The binder covered a largely helical surface of its target, a homing endonuclease LAGLIDADG domain-containing protein from Alphaproteobacteria. Several basic side chains lay on this surface, together with a loop presenting glutamate, proline and phenylalanine. All structures and outcomes described here were computed predictions, and none was measured experimentally.

Target sequence: MARSGLQGPYPLTEKTILNLVVNALDWSSAAVFALGDVKEKKFLIRRVGHADGDLANELKHYLGQYGAFRFRFYRSTRTAYNKECRLYHQFNPKDNAKHPTKPKNTKFTCPEPFCVLSE

Starting binder, a nanobody (VHH): QVQLQESGGGLVQPGGSLRLSCAASGFSVSEEQMYWVRQAPEKGLEWVSTIYSDEGRTFYKDSVKGRFTVSRDNAKNTLYLQMNSLKPEDAAQYYCATYDDDYDDESYRGQGTQVTVSS

This is the structural model for those sequences.
């Protein structure tokens, strides 16, 4: 019943990355993605991440590792990082061994007040 | 459109109890993370509690753990905050909230409900 608020799921292939990300008007925007597999018509999230203008390159890193992805472009790196953190806490994705790493050259903190990284 | 309406506040003596309600429309409380915040006079907004959609995981500010319980009724699309063993420092305007997926620095919240604790 939980929703991610991301678009998809789409097959994780070079073709879908080209068509949905590289060719998007927002191709260089901040973004959040979720990776996983579709089983019995459900998208099972195994990993979440963010991109700071390089979503296509980030997704290509995972080709062959996941069957499907969801994503959304966001207005800023702050917003994308906040969403990534929320999804991490909400879904406990099994392939995220540690809390999302803040973007380089930022002092961003996790938006979840209970999190030790919120400060 | 997303709307939230808090109710159930009032005047209680120290050690008393109140149950706050948050009626939601425009989205399902079962699909989104929800949280309670409060604001005392001359203070900023203070996080109180979070409830996740999956498995009913809940988190609390340390000062309210063991005294407050957040819950939801999916059939009524309503969030609750049961407040027991109330203390003078709990007096505040209480708001329920959820995040706007597109605007990370902004959230939806209602008008709030006042909790007053006096001897």
């Amino acid at each position: 019943m939980a929703r991610s608020g991301l678009q998809g799921p789409y097959p994780l292939t070079e073709k879908t990355i080209l068509n949905l990300v590289v060719n998007a008007l927002d191709w260089s925007s901040a973004a959040v993605f979720a990776l996983g597999d579709v089983k019995e018509k459900k998208f099972l999230i195994r990993r979440v991440g963010h991109a700071d203008g390089d979503l296509a390159n980030e997704l290509k890193h995972y080709l062959g590792q996941y069957g499907a992805f969801r994503f959304r472009f966001y207005r800023s790196t702050r917003t994308a990082y906040n969403k990534e953190c929320r999804l991490y806490h909400q879904f406990n994705p099994k392939d995220n061994a540690k809390h999302p790493t803040k973007p380089k050259n930022t002092k961003f903190t996790c938006p979840e007040p209970f999190c030790v990284l919120s400060e | 459109q997303v709307q939230l309406q808090e109710s159930g506040g009032g005047l209680v003596q120290p050690g008393g109890s109140l149950r706050l309600s948050c009626a939601a429309s425009g989205f399902s409380v079962s699909e989104e993370q929800m949280y309670w915040v409060r604001q005392a006079p001359e203070k900023g907004l203070e996080w109180v509690s979070t409830i996740y959609s999956d498995e009913g995981r809940t988190f609390y500010k340390d000062s309210v753990k063991g005294r407050f319980t957040v819950s939801r009724d999916n059939a009524k699309n309503t969030l609750y905050l049961q407040m027991n063993s109330l203390k003078p420092e709990d007096a505040a305007q209480y708001y329920c909230a959820t995040y706007d997926d597109d605007y990370d620095d902004e959230s939806y919240r209602g008008q709030g409900t006042q909790v007053t604790v006096s001897s």

Residues were numbered sequentially along each chain, without an antibody numbering scheme. The binder engaged the target through its variable loops, CDR1 to CDR3, and framework residue W47. Each candidate was made from, and compared with, the best design so far, termed the incumbent. All substitutions were in the binder.

The first candidate was Y52L+Y99E. In CDR2, Y52 had rested against target H89, Q90 and F114 and hydrogen-bonded to E112, while Y99 in CDR3 had lain against target R86. With these substitutions, predicted binding was greatly impaired. No reliable pose emerged, although the loss of aromatic packing was a plausible cause.

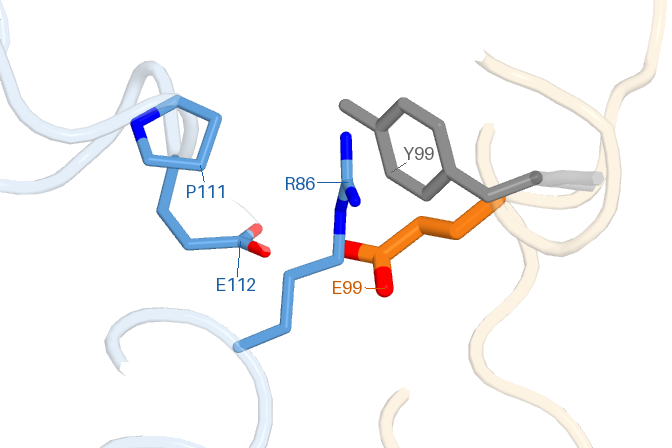
Y99E, laid onto the earlier design's pose near target R86, P111 and E112, with the old side chain gray, the new one orange and target residues blue. Throughout, dashed lines are the polar contacts of just the one model drawn; some don't hold up in repeat predictions, and the text doesn't count them.

Q33W+D101W replaced a CDR1 glutamine hydrogen-bonded to target E112 and a CDR3 aspartate salt-bridged to target K83. The candidate was predicted to bind far more loosely than the incumbent. Its placement was uncertain, but bulky tryptophans may have been poor substitutes at these polar contacts.

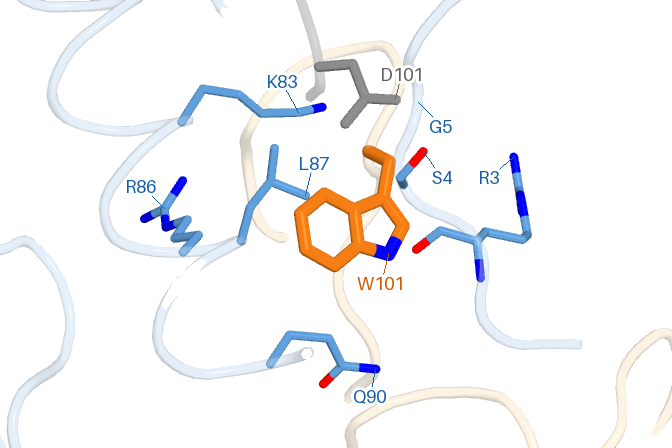
D101W with target R3, K83, R86, L87 and Q90.

R57M+Y99F altered the CDR2 arginine that hydrogen-bonded to the backbone of target H89 and Q90, and the tyrosine on target R86. Following these substitutions, modelled binding was sharply reduced, and the binder could not be placed with confidence. Both changes removed hydrogen-bonding groups, and either could have been responsible.

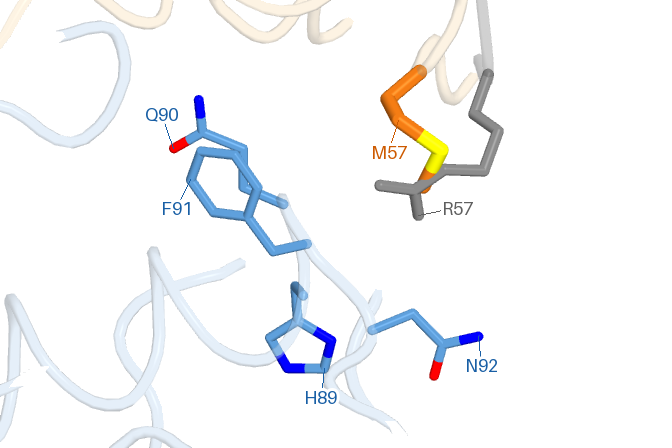
R57M with target H89, Q90, F91 and N92.

S53P+F59Y changed CDR2 residues in contact with target A2 and F114, respectively. The predicted outcome was a large gain, and this candidate became the incumbent. Both new residues kept the same partners, so those contacts did not explain the result. Proline restricts backbone motion and may have steadied the loop, but its effect was not isolated.

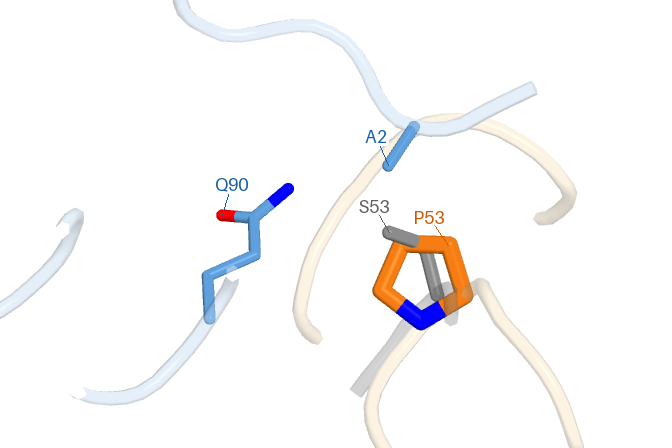
S53P with target A2 and Q90.

R57Q+Y59W exchanged the arginine bonded to the backbone of target H89 and Q90 and the ring against target F114. Computed affinity came out far behind that of the incumbent. W59 still met F114, but Q57 only grazed its partners, and binder E31, E32 and P53 lost contacts with the target's N-terminus. Glutamine may have been too short to replace arginine.

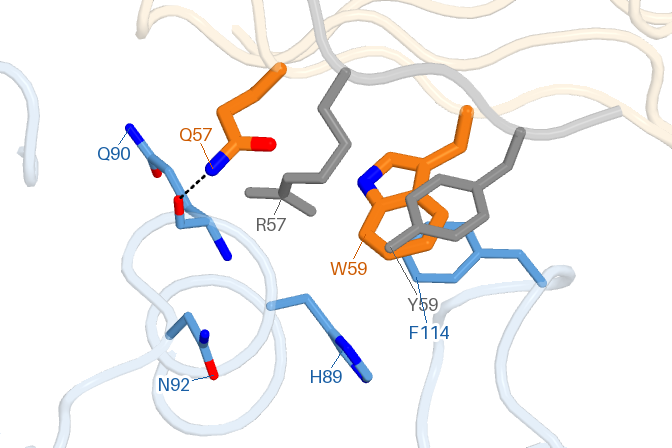
R57Q+Y59W with target H89, Q90, N92 and F114.

Y59L+D101S replaced the tyrosine on target F114 and the aspartate paired with target K83. These changes severely impaired predicted binding and left no dependable pose. Serine could not form a salt bridge, and leucine offered no flat ring, so either might have contributed.

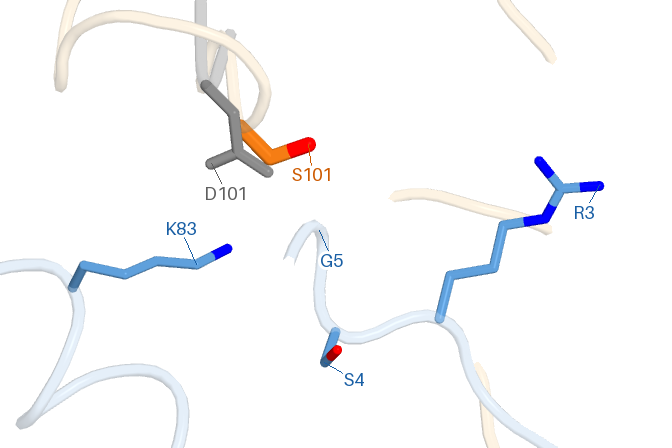
D101S with target R3, S4, G5 and K83.

In P53Q+Y59M, the outgoing residues had touched target A2 and F114. The model indicated much weaker binding. Q53 hydrogen-bonded to target Q90 and M59 stayed on F114, but binder E31 and E32 lost their bonds to target R3. A more flexible CDR2 or the missing aromatic ring could have outweighed the new hydrogen bond.

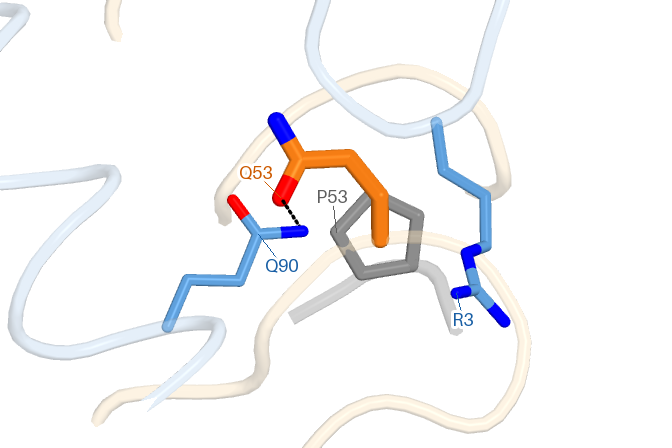
P53Q with target R3 and Q90, the old binder laid onto the new pose.

Y52W+D101E enlarged both the ring lying against target H89, Q90 and F114 and the acid paired with target K83. Predicted binding then fell steeply, with no trustworthy pose. Because aromatic character and charge were retained, at least one site was probably sensitive to side-chain size or shape.

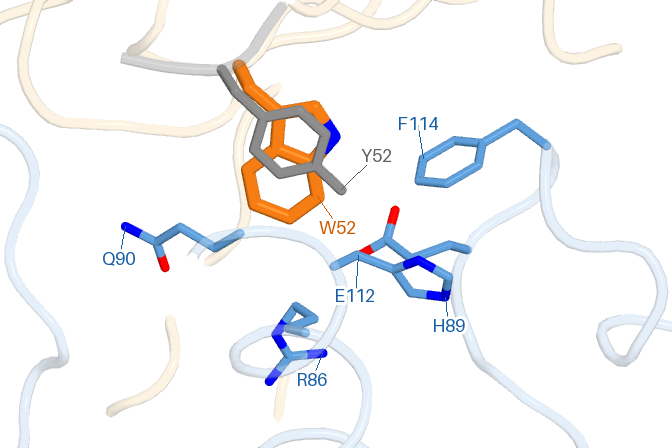
Y52W with target R86, H89, Q90, E112 and F114.

Y59R+D101G again changed the partners of target F114 and K83. The computed result was a large loss, and the binding geometry remained unresolved. Adding a positive charge while removing a negative one may have been unfavorable against this basic surface.

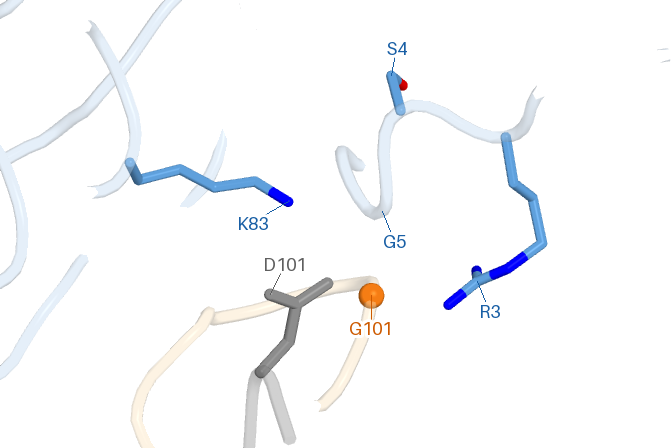
D101G, laid onto the earlier design's pose, with target R3, S4, G5 and K83.

R57Q+D105K replaced the arginine at the backbone of target H89 and Q90, along with a CDR3 aspartate that hydrogen-bonded to target N82 and salt-bridged to R86. Predicted affinity fell behind that of the incumbent. Q57 kept the bond to H89 but not to Q90, K105 found no stable partner, and binder E31 and E32 lost their bonds to target R3. Lysine may have been repelled by R86.

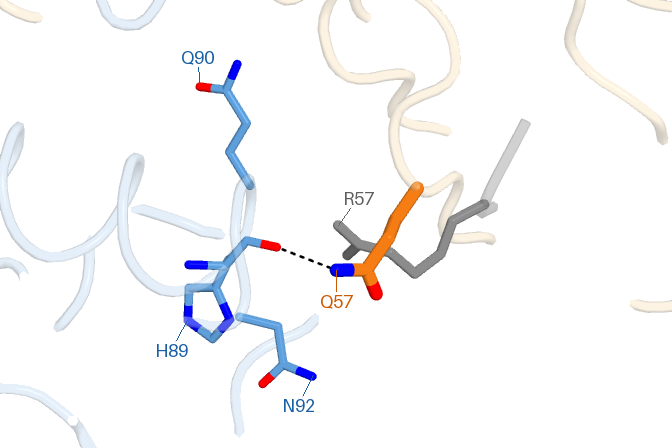
R57Q with target H89, Q90 and N92.

D54A+D104E changed a CDR2 aspartate without a persistent contact and a CDR3 aspartate resting on target R75 and T79. Together, they strongly impaired modelled binding. A54 reached target F91, but E104 made only marginal contact, and binder R57 lost its bond to target Q90. The longer acid may have fitted poorly, or alanine may have shifted CDR2.

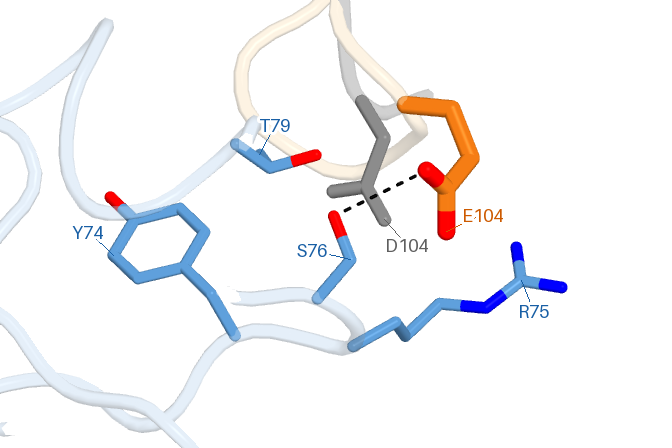
D104E with target Y74, R75, S76 and T79.

Y52N+D105W replaced the ring on target H89, Q90 and F114 and the acid bonded to target N82 and R86. This candidate was expected to bind far less tightly. N52 hydrogen-bonded to the H89 backbone, whereas W105 made no lasting contact. The new bond apparently could not offset the lost packing and salt bridge.

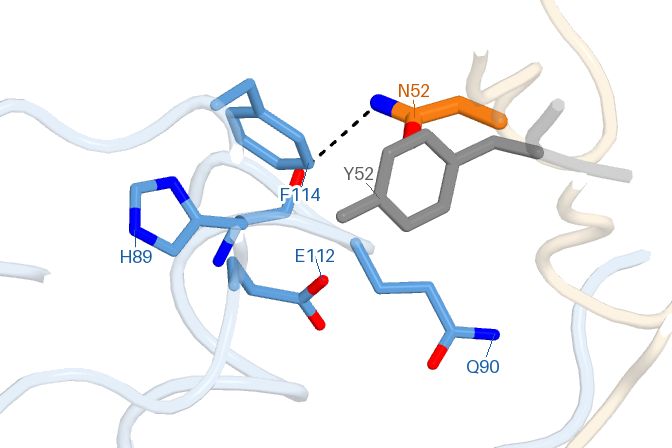
Y52N with target H89, Q90, E112 and F114.

E55D+D104G shortened a CDR2 acid with no regular target partner and removed the side chain lying on target R75 and T79. Predicted binding was enhanced, and both substitutions were carried forward. Neither new residue held a steady contact, but binder D54 now engaged target M1 and A2, while binder D105 lost its bond to target N82. The benefit was probably indirect, perhaps through altered loop conformation.

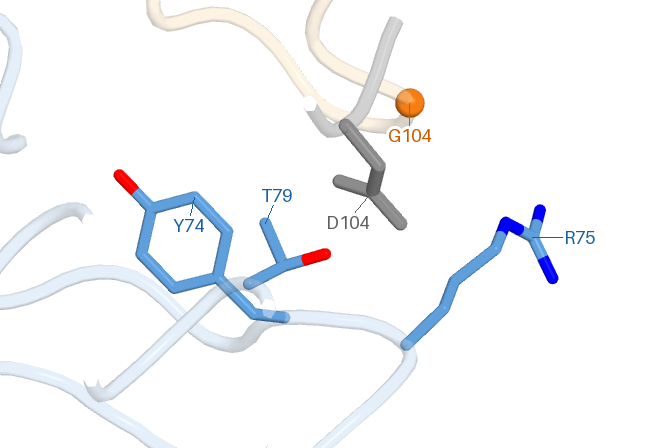
D104G with target Y74, R75 and T79.

Y59F+E106I removed the hydroxyl from the ring on target F114 and replaced a CDR3 glutamate that had no stable contact. The modelled outcome was a gain, making this the new incumbent. F59 remained on F114, and I106 only brushed target P113. Binder Q33 and Y35 gained hydrogen bonds to target R86 and E112, respectively, and binder T50 settled against F114. These additions may have outweighed contacts lost at target R3 and R75.

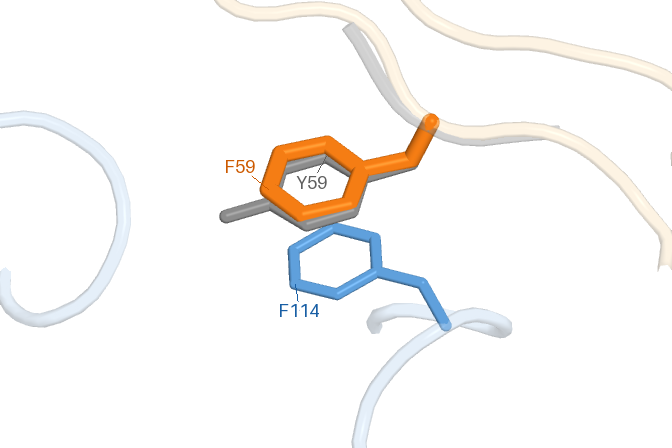
Y59F with target F114.

Q33A+P53A replaced the glutamine now bonded to target R86 and E112 and a proline in light contact with target Q90. Computed affinity came out lower. A53 lay against target A2, while A33 merely skimmed Q90, suggesting a cost from losing the glutamine's hydrogen bonds.

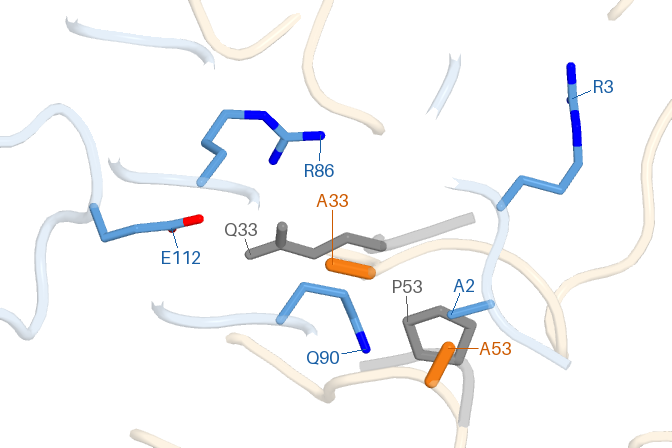
Q33A+P53A with target A2, R3, R86, Q90 and E112.

Q33S+F59Y changed the same glutamine and the phenylalanine on target F114. With this pair, predicted binding was impaired. Y59 preserved the packing, but S33 scarcely reached target R86 and Q90. Although polar, serine was probably too short to bridge R86 and E112.

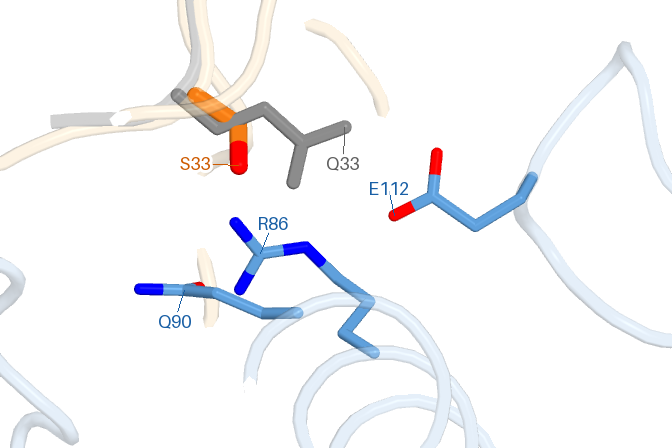
Q33S with target R86, Q90 and E112.

F59Y+D102E altered the ring on target F114 and lengthened a CDR3 acid salt-bridged to target R72. Binding was predicted to be about on par with the incumbent, which was retained. Y59 stayed on F114 and E102 lost the salt bridge, possibly offset by a new one between binder E31 and target R3. This apparent tolerance of tyrosine pointed to Q33S as the likelier liability in the preceding candidate.

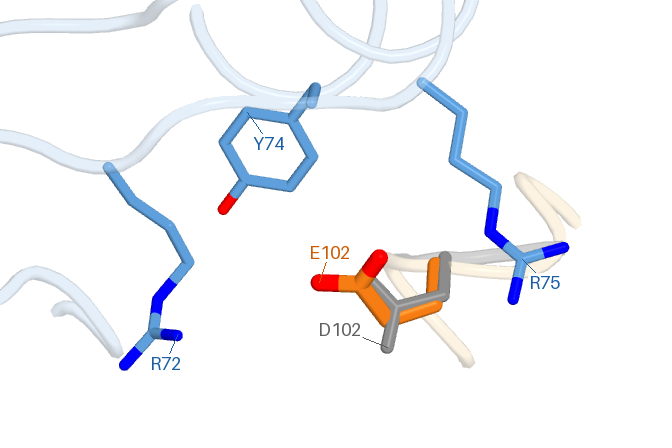
D102E with target R72, Y74 and R75.

E31D+Y35L changed CDR1, where E31 had lightly touched target R3 and Y35 had hydrogen-bonded to target E112. Modelled binding was greatly reduced. D31 formed a salt bridge with R3, but L35 had no consistent partner, and binder Q33, T50 and Y99 lost contacts with target R86, F114 and N82, respectively. Y35 may therefore have supported the surrounding interface.

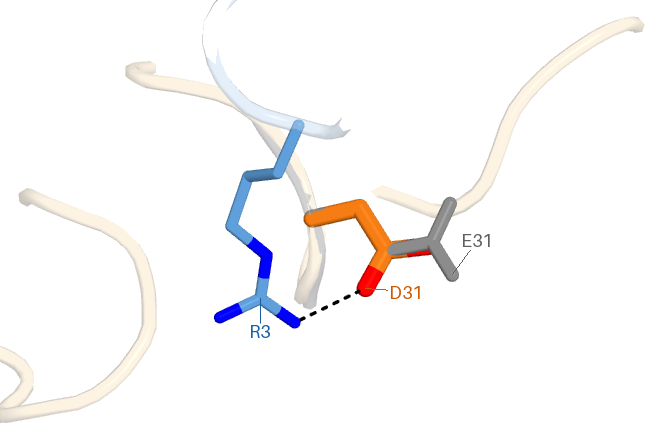
E31D with target R3.

R57H+G104D replaced the arginine bonded to the backbone of target H89 and Q90 and a glycine in faint contact with target T79 and N82. The predicted outcome was a large loss. H57 kept the H89 bond but only rested against Q90. D104 packed against T79 and N82 and hydrogen-bonded to N82, which lost its bond to binder Y99. Histidine's shorter reach or competition for N82 may have been responsible.

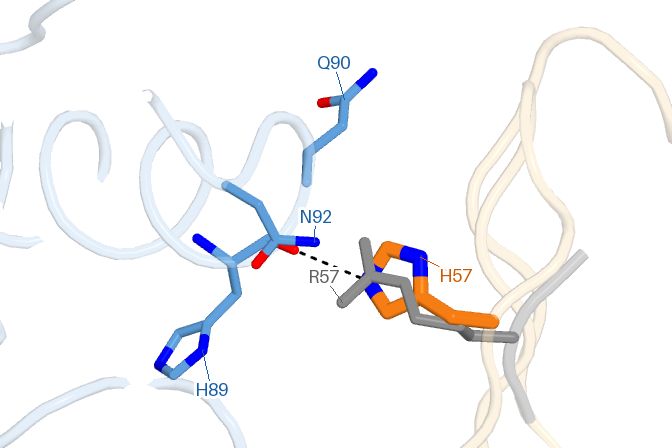
R57H with target H89, Q90 and N92.

The best design overall was the incumbent established by Y59F+E106I. It carried S53P+E55D+D104G+E106I relative to the start, with position 59 back at phenylalanine. It was predicted to bind far better than the starting design, and its interface was modelled with confidence.

Final sequence: QVQLQESGGGLVQPGGSLRLSCAASGFSVSEEQMYWVRQAPEKGLEWVSTIYPDDGRTFYKDSVKGRFTVSRDNAKNTLYLQMNSLKPEDAAQYYCATYDDDYGDISYRGQGTQVTVSS

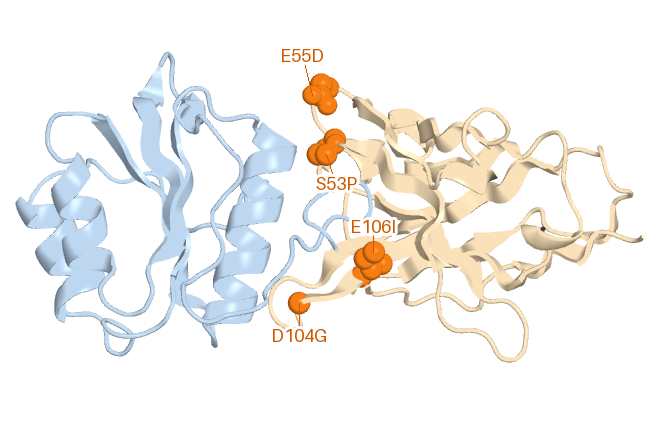
The final complex, with the target pale blue, the binder pale orange and the side chains that differ from the start as orange spheres.

Overall, the predictions favored aromatic packing around target F114, supplied by binder W47, Y52 and F59 with help from T50. Position 52 fared best as tyrosine, while position 59 accepted phenylalanine or tyrosine. They also favored polar side chains with sufficient reach: binder Q33 bridging target R86 and E112, Y35 bonding to target E112, R57 holding the backbone of target H89 and Q90, and Y99 bonding to target N82 while lying on R86 and P111. Aspartates suited the basic residues, with binder D54 paired to target R3, D101 to K83 and R86, and the seemingly more tolerant D102 to R72.

Proline at binder position 53, aspartate at 55, glycine at 104 and isoleucine at 106 accompanied the gains despite little direct contact in the final complex. Because substitutions came in pairs, these individual preferences remained inferences. The predictions disfavored candidates that resized Q33, shortened R57, replaced Y35, Y52, Y99 or D101, put tryptophan or a non-aromatic residue at 59, or placed lysine or tryptophan at 105.